The target was Protein TusB from Photobacterium.

Target sequence: MLHTVTRSPFQSHALAQCLQFICAGDEILLLEDAVNVAVSENIYFDLIKNIGVKIYLLEADIIARGLQDKCDKSLDVIDYKGFVFLTEQHAQHMRWA

Starting minibinder sequence: HKSDKELIKIIRKSLKKNEKKLKSFKSENGKDLKRLYKAYLKQADKSDDLSKAYDHYWTIYRALGIIKDEYKDDKNYIKLRKELKKTLKEVKNN

The predicted pose of the binder on its target:
């Protein structure tokens, strides 16, 4: 299952709720304000690095928020092609907003 | 308020009605959008699950947002994006 999260973990429980329902084989895509978790050295950043599933961030949303220089290099940033591919690999999607 | 079946029908109808607007989407990114759109239209015809139909429709709307700079002056893009936004709001509010 592909999970998409669109709200900042600093303003919403959406990411925390998503992480509680993750199963093996699921993947997470962070979109819109959820990409703010990518700024290094925050409590949610450590949580997502240790969760044991693949987490992706949309490059377009990082650029739109000026986060390019603040994003930890270890994170999986994907472009539009990656977004389309990821959505095609999962028959079921769940949206967390 | 409308039932799940009625809301799924609204989504399906919108996807079918707007498919012809994709004919101007000729770029590589436009072709990727067409592929995604057609796959979700086919799934909307099979599904009785409103949550899945809504999430697929939202995914198309999101994909349109990502390629906006490429198509911002295309009349079909503008109309399609407006229609998807309107329908998402209608379904969410019911």
């Amino acid at each position: 299952m592909l999970h998409t999260v669109t709200r900042s973990p600093f303003q919403s429980h959406a990411l925390a709720q998503c992480l509680q329902f993750i199963c093996a084989g699921d993947e997470i895509l962070l979109l819109e304000d959820a990409v703010n978790v990518a700024v290094s050295e925050n409590i949610y950043f450590d949580l997502i690095k240790n969760i044991g599933v693949k987490i992706y961030l949309l490059e377009a949303d990082i650029i739109a928020r000026g986060l390019q220089d603040k994003c930890d290099k270890s994170l999986d940033v994907i472009d539009y092609k990656g977004f389309v591919f990821l959505t095609e690999q999962h028959a079921q999607h769940m949206r967390w907003a | 308020h409308k039932s799940d079946k009625e809301l799924i029908k609204i989504i399906r109808k919108s996807l079918k009605k707007n498919e012809k607007k994709l004919k101007s989407f000729k770029s590589e990114n436009g072709k990727d959008l067409k592929r995604l759109y057609k796959a979700y239209l086919k799934q909307a015809d099979k599904s009785d699950d409103l949550s899945k139909a809504y999430d697929h429709y939202w995914t198309i709307y999101r994909a349109l947002g990502i390629i906006k700079d490429e198509y911002k002056d295309d009349k079909n893009y503008i109309k399609l994006r407006k229609e998807l936004k309107k329908t998402l709001k209608e379904v969410k509010n019911n």

All structures and effects on binding described here were computed, not measured, and reflect how a structure prediction model judged each interface.

With L36H, the modelled interface deteriorated sharply. In helix 2 of the binder, L36 had only grazed target T87 and E88, yet the histidine variant could not be placed reliably. Those light contacts did not explain so large an effect, and the starting sequence remained the working design.

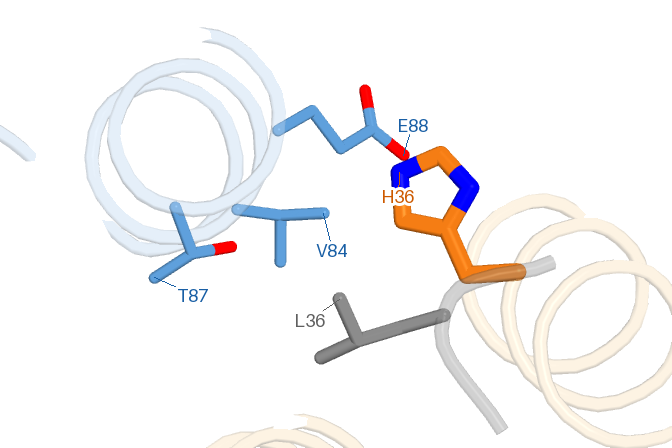
L36H beside target V84, T87 and E88, with the old side chain in gray, the new one in orange and target residues in blue. Only one of the repeated predictions is pictured each time, with dashes for its possible hydrogen bonds; the text goes by what most predictions agree on, which may be fewer bonds.

W58D+R62L greatly improved the modelled interface and became the working design. In binder helix 3, W58 had rested against target T6, L31 and R95, whereas D58 formed a salt bridge and a backbone hydrogen bond with R95. Binder L62 gave up the arginine's salt bridge to target D61 but packed against T4, F83 and R95. Adding a negative charge and removing a positive one plausibly suited the surroundings of R95, although the two contributions were not separated.

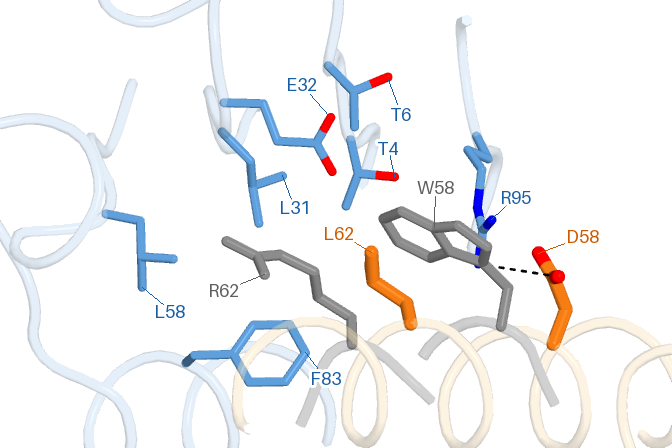
W58D+R62L with target T4, T6, L31, E32, L58, F83 and R95.

L36F left the modelled interface essentially unchanged. The ring packed against target T87, which leucine had only brushed, and binder H56 gained contact with target H93. The larger hydrophobic side chain appeared to be tolerated without benefit and was not kept.

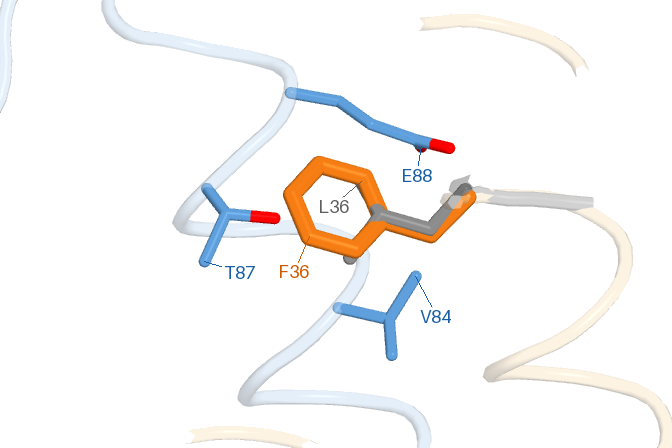
L36F with target V84, T87 and E88.

The modelled interface deteriorated severely with L33V+L62I, which yielded no reliable pose. Binder L33 had lain at the edge of target Y80, and binder L62 against target T4, F83 and R95. Both replacements branch near the backbone and favor helices less than leucine, so either could have disturbed the binder's shape or fit.

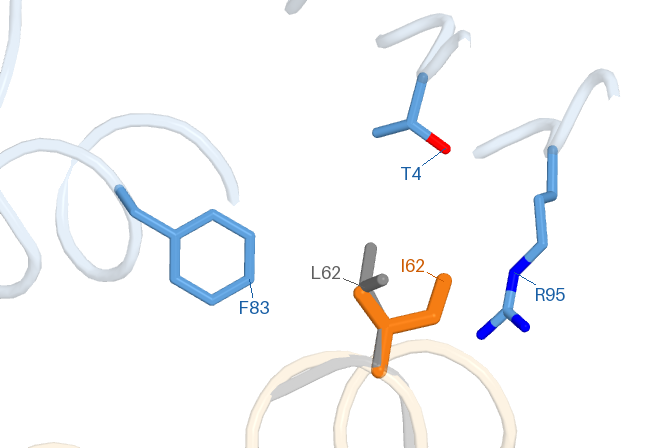
L62I near target T4, F83 and R95, with the variant laid onto the earlier design's pose.

R35N+D55L also caused a large deterioration, leaving the modelled complex uncertain. Binder R35 had formed a salt bridge with target E88, which a short, neutral asparagine could not reproduce, while binder D55 had scarcely reached target H93. The lost charge pair was the likelier cause, though it was not isolated.

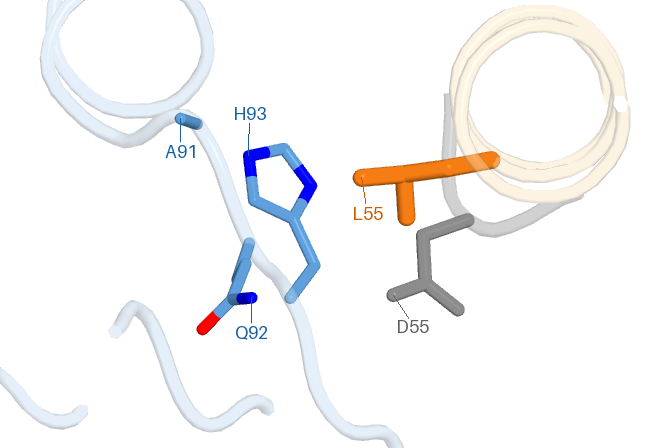
D55L with target A91, Q92 and H93.

Under D58L, the modelled interface deteriorated greatly, and no dependable pose emerged. Leucine resembles aspartate in shape but cannot form its salt bridge to target R95, suggesting that the charge at binder position 58 mattered.

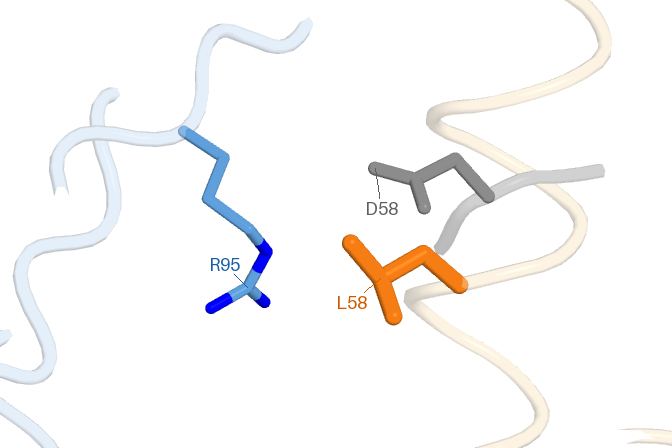
D58L with target R95.

D58A+T59I produced another steep deterioration of the modelled interface. Binder A58 touched target R95 without the salt bridge or backbone hydrogen bond, and binder I59 still packed against target T87 and H93 but lacked threonine's hydrogen bond to H93. Binder H56 also lost its hydrogen bond to the target A91 backbone, and binder L62 its contact with R95. Packing alone apparently could not replace these polar interactions.

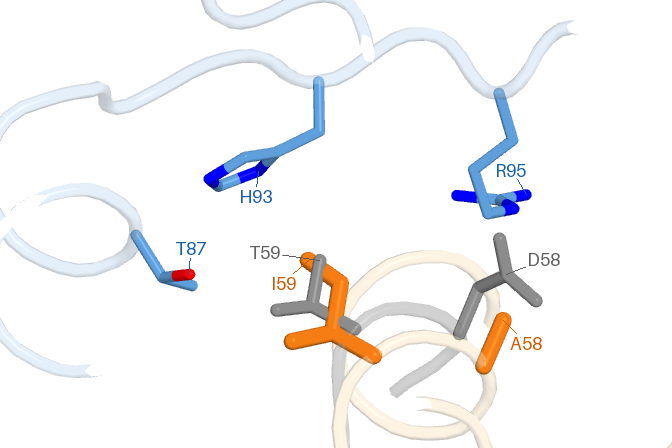
D58A+T59I with target T87, H93 and R95.

The modelled interface held steady with Y61H, which was not retained. Either ring at this helix 3 position made only glancing contact with target R95, consistent with a peripheral role.

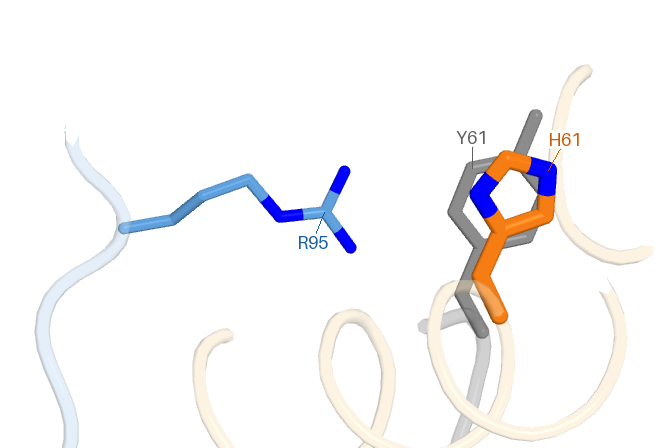
Y61H with target R95.

With T59E+L62K, the modelled interface deteriorated drastically, and the binder had no trustworthy placement. Binder T59 had engaged target T87 and H93, while binder L62 had covered target T4, F83 and R95. Long, charged side chains probably fitted these packed sites poorly, and the lysine may also have been repelled by R95.

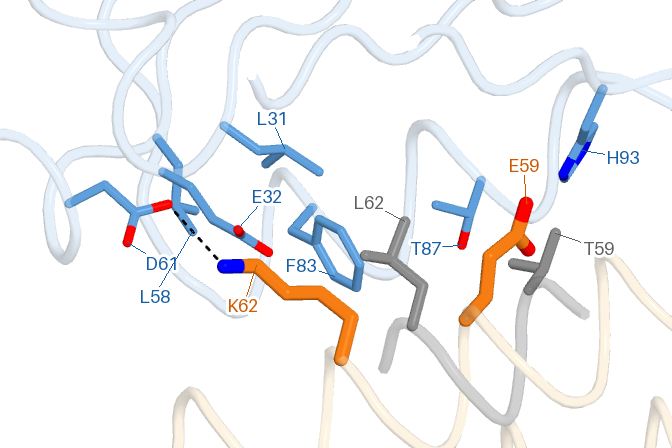
T59E+L62K with target L31, E32, L58, D61, F83, T87 and H93.

A39Y improved the modelled interface substantially and was carried into the working design. The alanine in helix 2 had made no consistent target contact, whereas tyrosine reached target E88. Binder R35 and L36 also gained packing against target V84, and binder Y40 against target T87, suggesting that the larger side chain helped seat this stretch of helix.

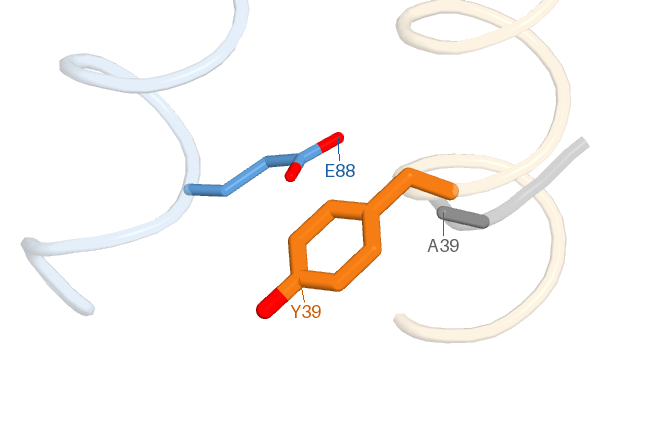
A39Y with target E88.

D55Y made no appreciable difference to the modelled interface and was set aside. Aspartate had contacted target H93, and tyrosine extended this to M94 and R95. However, binder R35 lost contact with target V84, and binder D58 lost its backbone hydrogen bond to R95, so gains and losses may have cancelled.

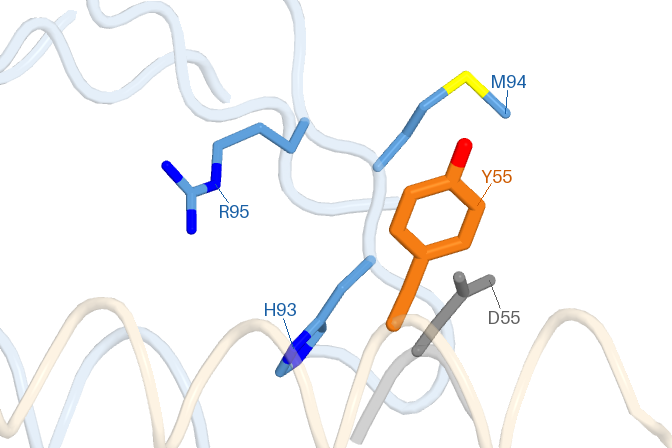
D55Y with target H93, M94 and R95.

A severe deterioration of the modelled interface followed I66W. In helix 3, the isoleucine had nestled among target L31, L58, Y80 and F83, but the tryptophan variant found no convincing pose. Its double ring was probably too bulky for this hydrophobic patch.

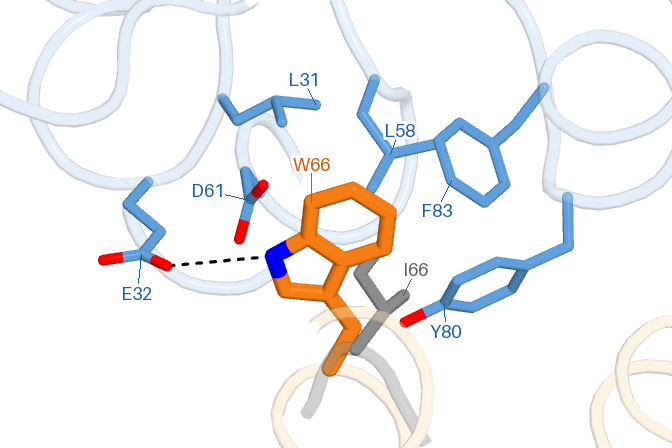
I66W with target L31, E32, L58, D61, Y80 and F83.

The modelled interface deteriorated greatly with D32E+L62R, and the pose shifted. In helix 2, binder E32 still touched target Y80 and K81 but lost the salt bridge to K81. Binder R62 gave up leucine's packing against target T4, L31 and F83 and brought a positive charge close to R95. Binder Y40 lost hydrogen bonds to target T87 and H93, and binder R35 its contact with target V84. Both the repulsion and the broken salt bridge could have contributed.

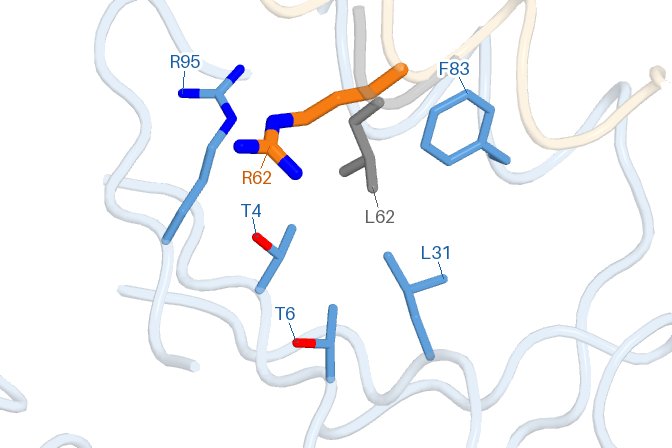
L62R with target T4, T6, L31, F83 and R95.

R35I made the modelled interface deteriorate sharply, with no reliable pose remaining. Arginine had both lain against target V84 and paired with E88. Isoleucine offered hydrophobic surface without the reach or charge, supporting the inference from R35N+D55L that this salt bridge mattered.

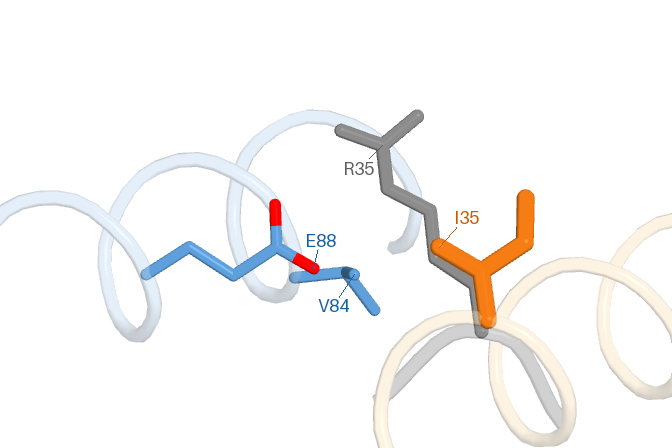
R35I with target V84 and E88.

With A63F, the modelled interface deteriorated heavily. The helix 3 alanine had sat against target F83 and made a backbone hydrogen bond with Y80. Phenylalanine contacted target F83 and V84 in a different pose, suggesting that the earlier arrangement had no room for a ring.

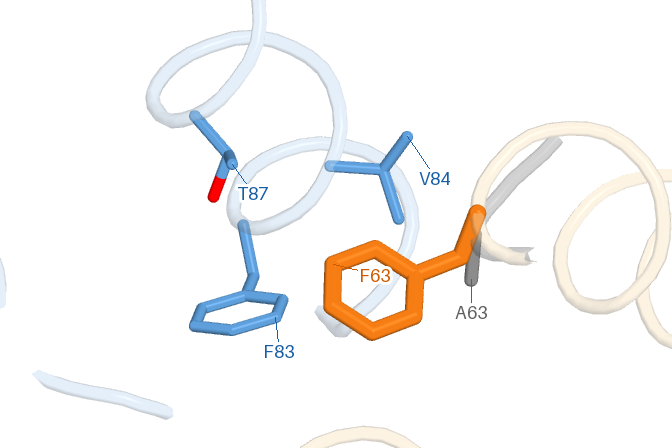
A63F near target F83, V84 and T87, with the old binder laid onto the new pose.

D32I brought a clear, though less severe, deterioration of the modelled interface. Isoleucine kept the contacts with target Y80 and K81 and added V84, but could not form the K81 salt bridge. Binder R35 lost its packing against V84, and binder Y40 lost packing against target T87 and a hydrogen bond to H93. The extra hydrophobic contact apparently did not compensate.

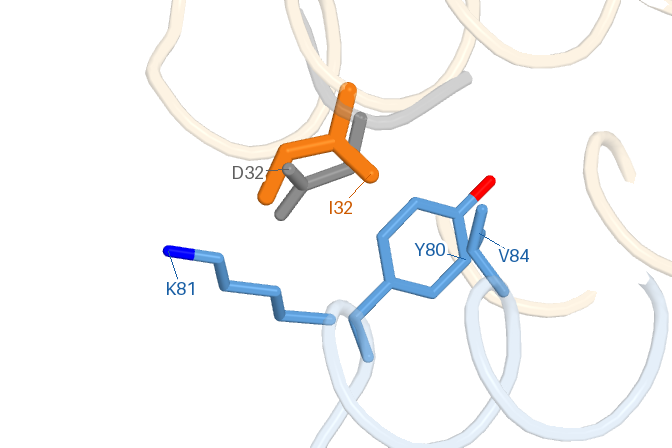
D32I with target Y80, K81 and V84.

The modelled interface stayed about level with D55P+L62T, which was not adopted. Proline preserved contact with target H93, while threonine only skimmed target L31 and R95, abandoning most of leucine's packing. Binder D58 traded its backbone hydrogen bond to R95 for packing, and binder I66 lost contact with L31. The contacts did not explain why these losses were tolerated.

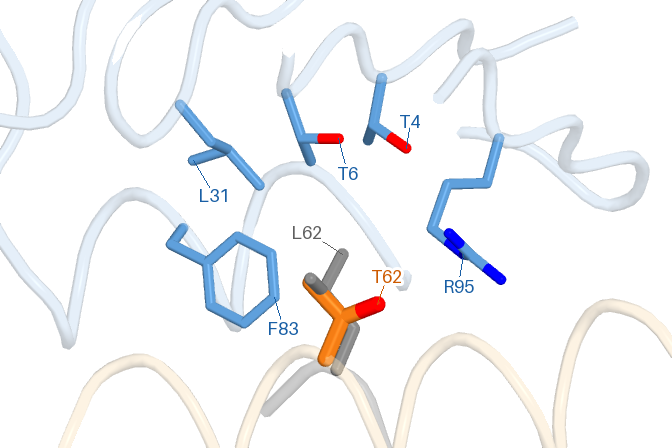
L62T with target T4, T6, L31, F83 and R95.

D55G improved the modelled interface and entered the working design. Glycine hardly reached target H93, against which aspartate had packed, and binder Y40 exchanged its hydrogen bond to H93 for one to the target E88 backbone. The benefit may have come from a small adjustment of the binder, since the contacts at position 55 did not account for it.

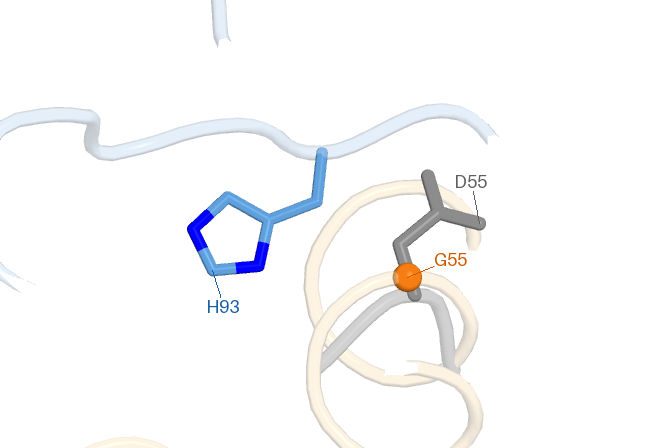
D55G with target H93.

The best design overall carried A39Y+D55G+W58D+R62L. Its interface was modelled with confidence and was greatly improved over that of the starting design.

Final sequence: HKSDKELIKIIRKSLKKNEKKLKSFKSENGKDLKRLYKYYLKQADKSDDLSKAYGHYDTIYLALGIIKDEYKDDKNYIKLRKELKKTLKEVKNN

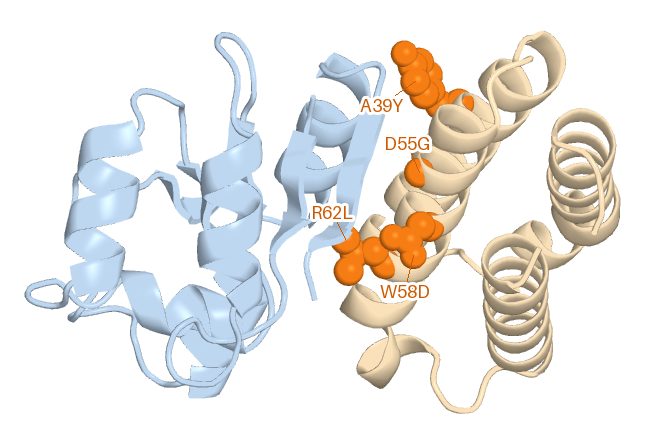
The final complex, with the target in pale blue, the binder in pale orange and the side chains that differ from the start as orange spheres.

The predictions favored a binder that covered the hydrophobic patch of target L31, L58, Y80 and F83 with modestly sized side chains from helix 3: L62, A63, I66 and I67. Around this patch they favored complementary charges, pairing binder D32, R35 and D58 with target K81, E88 and R95, respectively. Binder Y39 added aromatic packing against target E88, while binder Y40, H56 and T59 supplied hydrogen bonds along the target stretch from T87 to H93. Binder position 55 accepted varied residues and did best with glycine.

The predictions disfavored large rings at binder positions 63 and 66, histidine at 36, and hydrophobic replacements for the three salt-bridging residues. Positive charge at binder position 62, near target R95, also appeared best avoided, although it was only ever changed alongside another mutation.